Client: The site I need to cover on a bacterial DUF4920 domain-containing protein is awkward. Trp80, Met82, Phe91, Val119 and Phe121 make a greasy, partly aromatic face, but polar groups crowd it: Gln72, Gln93, Gln116, Asn117 and the positively charged Lys114. A binder has to bury the first set without leaving the second unsatisfied. My starting point is a nanobody, and both chains are numbered straight through from the first residue shown.

Target: MIKKSKWSNGLFNKVMVVLLILLTSTSCSSEGEKFGAPIDAKKGSAVTLNQIFINPAGYEGKNVIVESQAGQVCQTSGCWVMLTDGMNQLFVQFYSFTVRPPKGSTLRVQGVLKLQNKVPFLAGEGLEILR
Starting nanobody: EVQLVESGGGLVQPGGSLRLSCAASGGPFSYGAMGWFRQAPGKEREFVAAIEGLGGTTAYADSVKGRFTISADNSKNTAYLQMNSLKPEDTAVYYCAKKFFDSPPDWGQGTLVTVSS

This is the structural model for those sequences.
């Protein structure tokens, strides 16, 4: 159980045999490709990475839409991506889909902003590769 | 795809000390958490210690509290486990793990620690 420790052996063993060697999008990331839930501007507010990092606590729990560039990308399962604007980096975690966008591609990502030990990350709900 | 390489295991007498290192590459080191697990022959892998990257919050298994200390050096992308007052019961293969928030963990190959007269 995790309650005494976030890193219990049972959690590590049970979490997943991550069998996602193959992604649902199977091979390519292309311009206009969409993953997860469609971006919905009625659900979340468009914000920049700079706005988030000036006051991360102000965005905790809020649904946001961020347009920024792909930095480092998870190459094994495609479960996360770093967004970057050259000054700030935001970790984006995916739950219901995987994606491996090309480094440097422009992404639009929607999700809920979370803090862990005051570090912001985005619980990604949907992603679109713009260019 | 974080690659983890453990080192520092070896043979040590009871009461002795060892320091394990885990060098990480292929991902943002300061995000998420690093941990150590161990597995003795015939037993399930068990949690030993963990440290959160930017906050530095630590957690320990009861069996190692007061004897083991986990730390990290973000400039070297390396986590450490200082093991003091070692007992024969600490004999195991020690594994480093890296976990990004809700992602499944990445694991190292392990380093053997033997505590014996």

Consultant: Keep one caveat in view: every structure and every binding effect discussed here comes from computation, and none has been measured. In the starting model, binder CDR3 residues Phe100 and Phe101 cover target Phe91, with Phe101 reaching Val119 and Phe121. Binder Pro28 and Tyr31 sit over Met82, and binder Glu52 and Thr57 hydrogen-bond to target Asn117. This start is the first baseline.

Client: Take S103L, in CDR3. Binder Ser103 hydrogen-bonds to target Gln93 through both its backbone and its side chain. Should I expect the mutation to boost binding?

Consultant: Yes, a boost is predicted. Leu103 gives up those hydrogen bonds and packs against target Trp80, Phe91 and Gln93, while the whole pose shifts. The likely reason is that a greasy side chain suits the aromatic surface better than a small polar one. S103L joins the baseline.

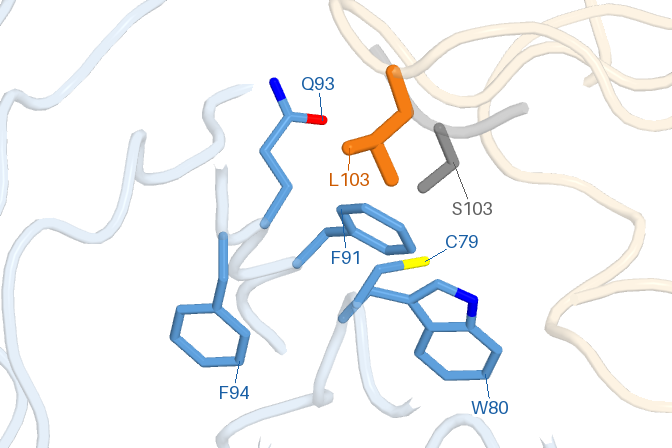
Close-up of S103L with the old side chain in gray, the new one in orange and target residues, including Trp80, Phe91 and Gln93, in blue. In every panel, a dashed line is a polar contact in that particular model; the description keeps to bonds found in a majority of the models.

Client: Next is F100S, also in CDR3, where binder Phe100 lies against target Trp80 and Phe91. My supervisor wants to know: is this a better binder than the baseline?

Consultant: No, it is predicted to be a much poorer one. The model finds no placement of Ser100 that can be trusted, so its new contacts can't be read. Serine has no ring to set against the two target aromatics, which probably matters here. The baseline keeps Phe100.

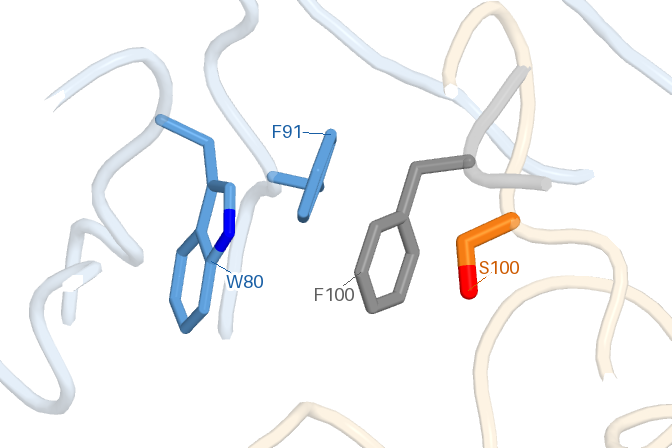
Close-up of F100S beside target Trp80 and Phe91.

Client: Now a double variant in CDR1, P28K with Y31N. Binder Pro28 packs on target Trp80, Met82 and Phe91; binder Tyr31 now packs on Met82 alone. How does the pair compare with the baseline in affinity for the target?

Consultant: It falls far short in the predictions. Neither Lys28 nor Asn31 settles into a reliable position. Together they put a charge and a polar amide where two less polar side chains had covered a greasy patch, a plausible cause. The variant can't say which mutation does more harm, and neither is kept.

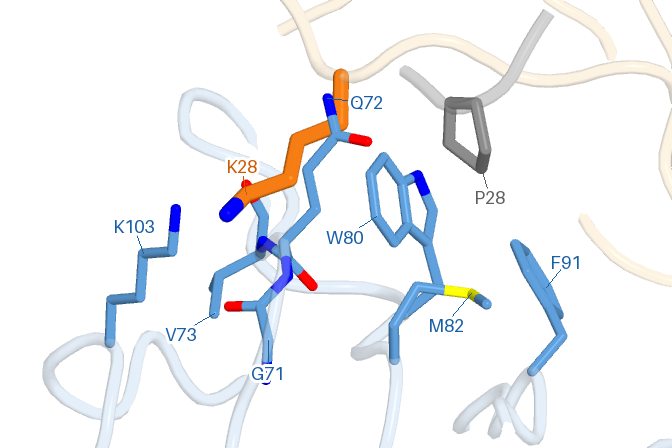
Close-up of P28K, laid onto the earlier design's pose, near target Trp80, Met82 and Phe91.

Client: Staying at that CDR1 position, consider Y31F alone. Binder Tyr31 still packs on target Met82, and its starting hydrogen bond to the Gln89 backbone is already absent from the baseline model. Would this variant bind the target less well?

Consultant: No, it is predicted to bind better. Phe31 packs on both Met82 and Phe91 of the target, and elsewhere the backbone of binder Asp102 gains a hydrogen bond to target Gln93. Removing the hydroxyl costs no modelled hydrogen bond and leaves a less polar ring, which probably suits this greasy patch. Y31F enters the baseline.

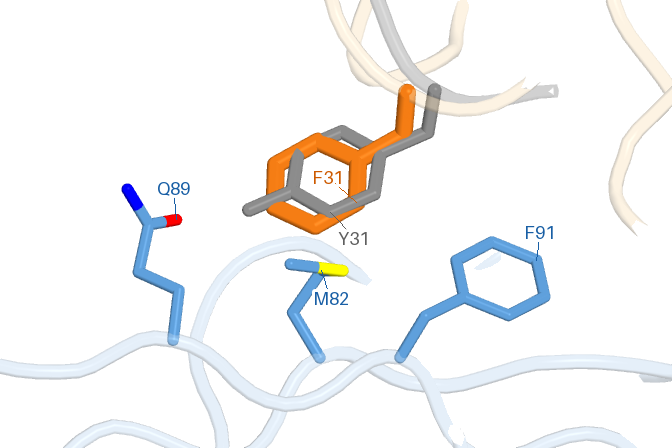
Close-up of Y31F with target Met82, Gln89 and Phe91.

Client: What about G27S, just before Pro28 in CDR1? Binder Gly27 makes only slight contact with target Gln72 and Trp80. I'm worried it might wreck binding. Should I be?

Consultant: Yes, binding is predicted to worsen sharply. The model offers no dependable position for Ser27. Glycine's lack of a side chain may matter at this spot, but the contacts don't show why so small an addition costs so much. Gly27 stays.

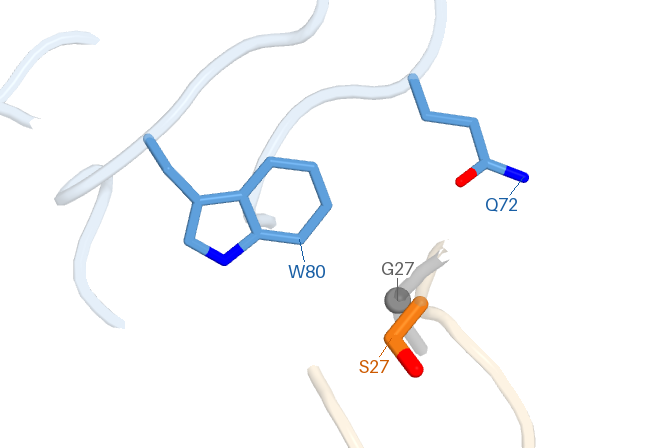
Close-up of G27S near target Gln72 and Trp80.

Client: Another pair: A50S in CDR2 and D102E in CDR3. Binder Ala50 has no steady contact with the target. Binder Asp102 is busy: its backbone hydrogen-bonds to Gln93, its side chain hydrogen-bonds to Gln93 and Tyr95 and forms a salt bridge with Lys114, and it packs on Tyr95 and Phe121. Is the variant expected to keep, gain or lose binding?

Consultant: It is likely to gain binding, according to the predictions. Ser50 still has no steady target contact. Glu102 keeps the backbone bond to Gln93, the side-chain bond to Tyr95 and the salt bridge, and now packs along Lys114 as well as Phe121. The longer acid may suit Lys114 better, but the mutations came together, so the gain can't be assigned to either. Both are carried forward.

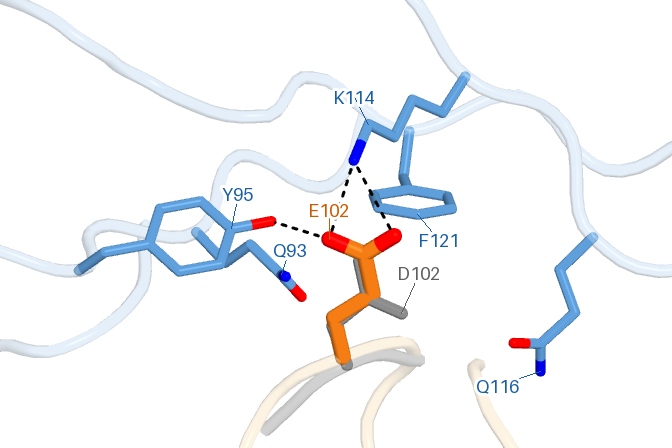
Close-up of D102E with target Gln93, Tyr95, Lys114, Gln116 and Phe121.

Client: Back to binder Gly27, with its light touch on target Gln72 and Trp80. Should I expect G27Q to boost binding?

Consultant: No, expect a steep predicted decline. Gln27 grazes only Gln72, and the pose shifts. Binder Glu1, Ala33 and Phe37 pick up packing on target Thr76, Trp7 and Phe12 respectively, but binder Glu102 loses its packing on Lys114. A longer side chain probably disturbs how the loop sits, and the new contacts evidently don't compensate. The baseline is unchanged.

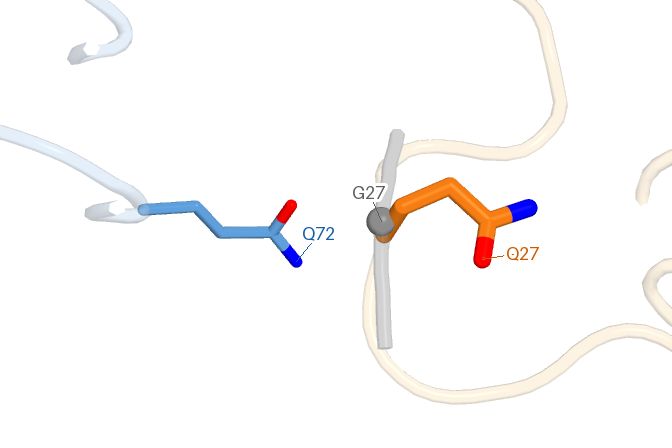
Close-up of G27Q, with the old binder laid onto the new pose, beside target Gln72.

Client: Then F101V in CDR3. Binder Phe101 packs on target Phe91, Gln116, Val119 and Phe121. Is this version a better binder than the baseline?

Consultant: No, a far poorer one is predicted. Val101 has no position the model can support. Valine is still greasy, but it is smaller and lacks the ring, so it probably can't replace what phenylalanine covers. Phe101 remains.

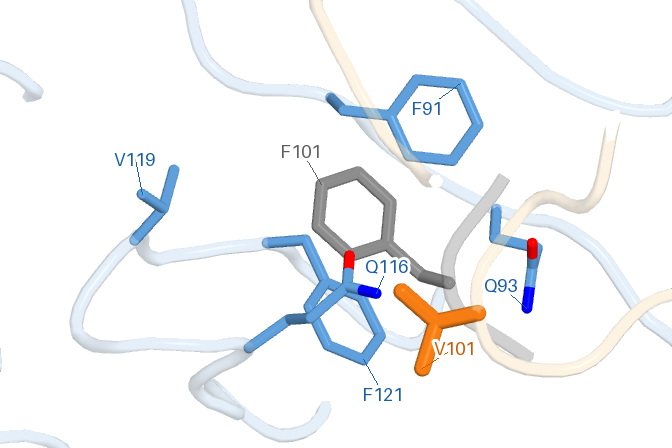
Close-up of F101V among target Phe91, Gln93, Gln116, Val119 and Phe121.

Client: And F101T combined with E102Q? That changes the same Phe101 and its neighbor Glu102, which pairs with target Lys114, hydrogen-bonds to Gln93 and Tyr95, and packs on Lys114 and Phe121. How does the variant compare with the baseline in affinity?

Consultant: It is predicted to fall far short of it. Neither Thr101 nor Gln102 has a believable pose. The pair removes an aromatic ring and a negative charge at once, and either loss could plausibly hurt. Their shares can't be separated here, and both mutations are dropped.

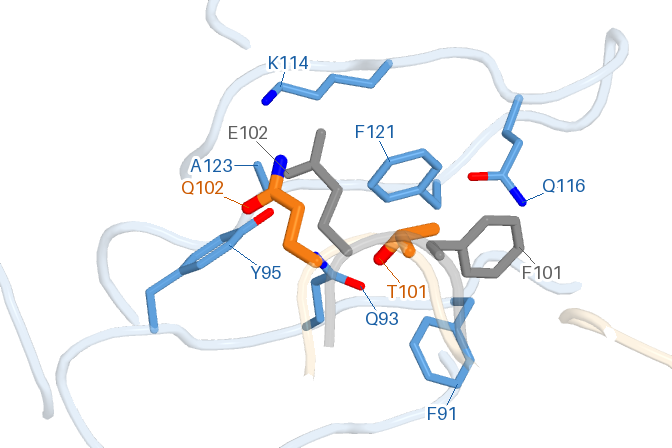
Close-up of F101T and E102Q, laid onto the earlier design's pose, near target Phe91, Tyr95, Lys114 and Phe121.

Client: F101I gives binder position 101 a bulkier greasy side chain than valine, in place of the ring on target Phe91, Gln116, Val119 and Phe121. Would it bind the target less well than the baseline?

Consultant: Yes, much less well in the predictions. Ile101 can't be placed with confidence either. Greasy character alone seems not to be enough here, and the missing aromatic ring is the likeliest explanation. The baseline still carries Phe101.

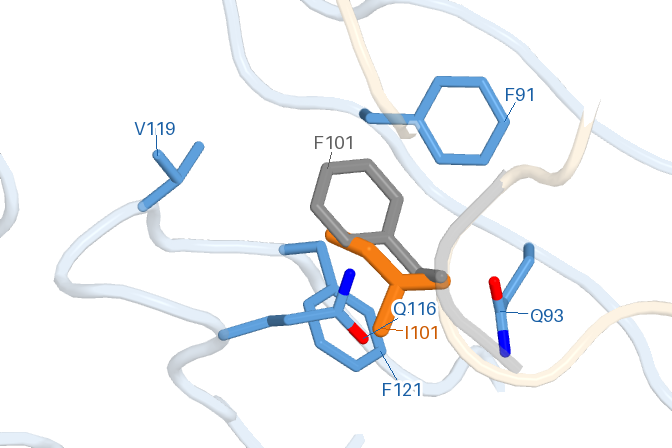
Close-up of F101I, laid onto the earlier design's pose, with target Phe91, Gln116, Val119 and Phe121.

Client: Binder Leu103 now packs on target Trp80, Phe91 and Gln93. I'm worried L103K might wreck binding. Should I be?

Consultant: Yes, a severe loss is predicted. Lys103 has a readable pose: it packs on target Cys79, Trp80 and Gln93, and its backbone hydrogen-bonds to Gln93. It no longer packs on Phe91, however, and burying a charge against this greasy surface is probably costly. Leu103 is retained.

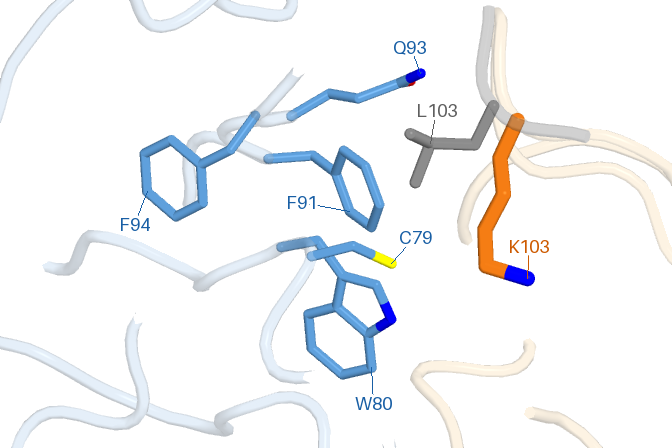
Close-up of L103K near target Cys79, Trp80, Phe91 and Gln93.

Client: L103I is a gentler change at the same place, with the same target neighbors, Trp80, Phe91 and Gln93, at stake. Is it expected to keep, gain or lose binding?

Consultant: It is likely to lose binding, though the predicted drop is smaller than for lysine. Ile103 keeps all three contacts and adds Cys79. The contacts therefore don't explain the loss; they show only that a longer contact list need not mean a better binder. Leucine holds its place.

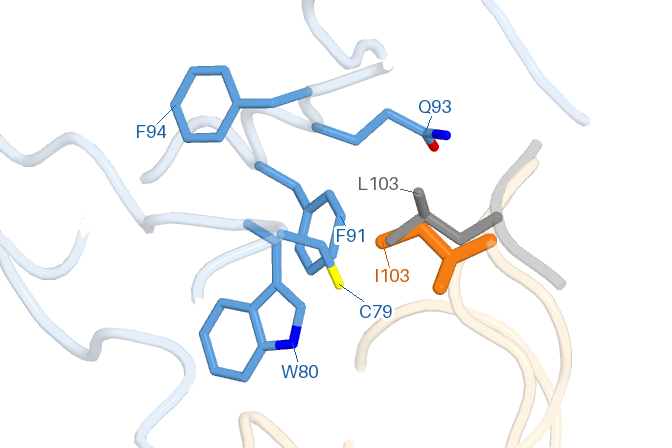
Close-up of L103I with target Cys79, Trp80, Phe91 and Gln93.

Client: Consider E102I on its own. Binder Glu102 has the salt bridge with target Lys114, the hydrogen bonds to Gln93 and Tyr95, and packing on Lys114 and Phe121. Should I expect a boost?

Consultant: No, expect a large decline in predicted binding. No firm pose emerges for Ile102. Isoleucine can't form a salt bridge with Lys114 or a side-chain hydrogen bond to Tyr95, and losing that polar pairing is the probable cause. Glu102 stays in the baseline.

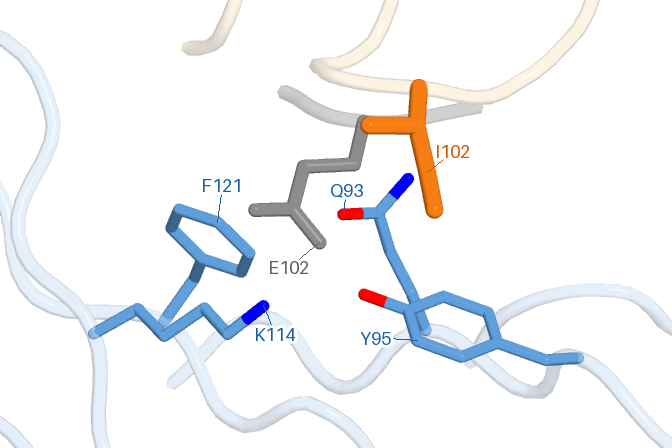
Close-up of E102I beside target Gln93, Tyr95, Lys114 and Phe121.

Client: P28R tests binder position 28 without a partner mutation. Pro28 packs on target Trp80, Met82 and Phe91. Is the arginine version a better binder than the baseline?

Consultant: No, it is predicted to be much poorer. The model can't fix Arg28 in place with any certainty. A positive charge is probably a bad match for this greasy cluster, which also fits the earlier lysine variant, although that one carried a second mutation. Pro28 is kept.

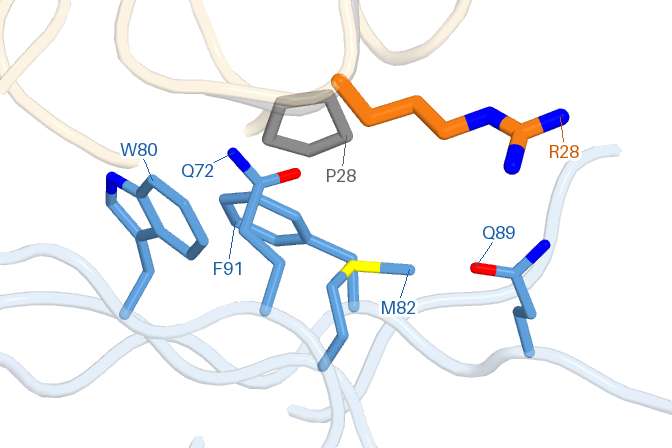
Close-up of P28R, laid onto the earlier design's pose, near target Trp80, Met82 and Phe91.

Client: One more change at binder Gly27, which lightly touches target Gln72 and Trp80: G27I. How does its affinity compare with the baseline's?

Consultant: It falls short in the predictions, though less severely than the serine and glutamine variants. Ile27 makes the same light contacts, but the pose shifts and binder Glu1 loses its hydrogen bond to target Thr76. As with the other two, adding a side chain here seems to upset the fit. Glycine stays.

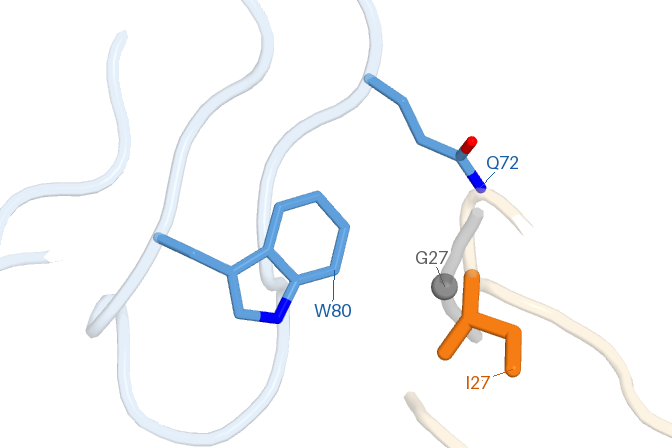
Close-up of G27I with target Gln72 and Trp80.

Client: Over in CDR2, binder Leu54 packs on target Val119. Would L54F bind less well than the baseline?

Consultant: No, about as well, by prediction. Phe54 packs on the same Val119. Both side chains are greasy, and the added ring reaches no new target residue, which may be why little changes. With no gain to bank, the baseline keeps Leu54.

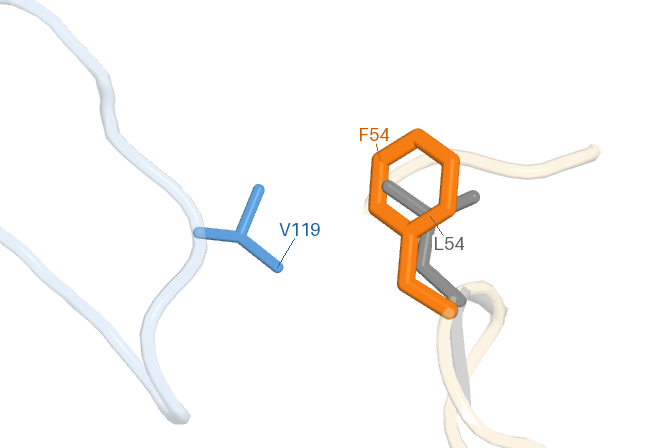
Close-up of L54F against target Val119.

Client: L103E puts a negative charge where binder Leu103 packs on target Trp80, Phe91 and Gln93. I'm worried it might wreck binding. Should I be?

Consultant: Yes, binding is predicted to worsen greatly. Glu103 packs only on Gln93, losing both aromatic neighbors. A charged side chain is probably as poorly suited to this surface as lysine was. The baseline stands.

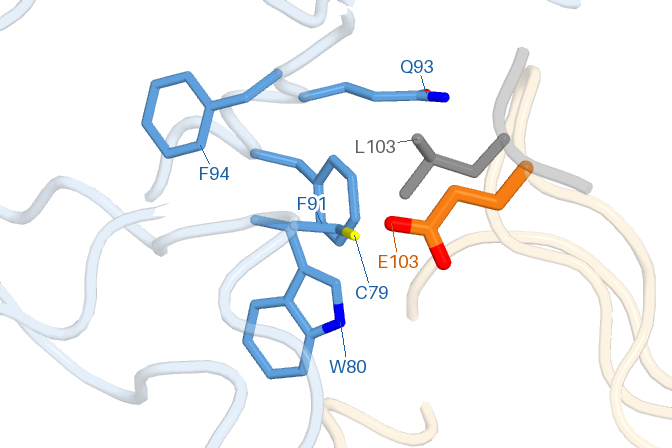
Close-up of L103E near target Trp80, Phe91 and Gln93.

Client: So which design comes out on top?

Consultant: The baseline as it now stands, carrying Y31F, A50S, D102E and S103L. It is predicted to be far better than the starting nanobody, with a confidently modelled interface.

Final nanobody: EVQLVESGGGLVQPGGSLRLSCAASGGPFSFGAMGWFRQAPGKEREFVASIEGLGGTTAYADSVKGRFTISADNSKNTAYLQMNSLKPEDTAVYYCAKKFFELPPDWGQGTLVTVSS

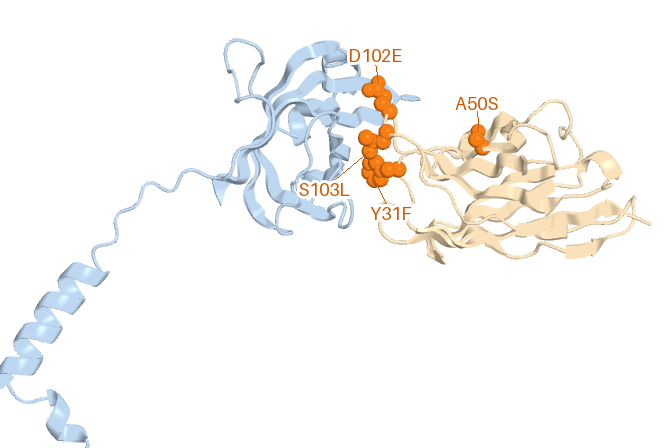
The whole final complex, with the target in pale blue, the binder in pale orange and the side chains that differ from the start as orange spheres.

Client: What does this target want from a binder, then?

Consultant: The predictions favor an aromatic and greasy core with one well-placed acid. At binder position 101, keep phenylalanine against target Phe91, Gln116, Val119 and Phe121; valine and isoleucine both fail there, as does threonine in a double variant. Position 100 also favors phenylalanine, though only serine was tried against it. Position 103 wants leucine specifically: lysine and glutamate do badly over Trp80 and Phe91, and even isoleucine loses ground.

In CDR1, phenylalanine at 31 suits Met82 and Phe91, and proline at 28 should not give way to a positive charge. Leave glycine at 27, since serine, glutamine and isoleucine all weaken predicted binding, for reasons the contacts only partly reveal.

At position 102, keep an acid facing Lys114, within hydrogen-bonding reach of Tyr95. Glutamate is the current choice, but its advantage over aspartate remains uncertain because A50S arrived with it. Position 54 is more forgiving: leucine and phenylalanine serve about equally over Val119. Above all, avoid putting charge on the Trp80, Met82 and Phe91 patch, and avoid trading away the acid that answers Lys114.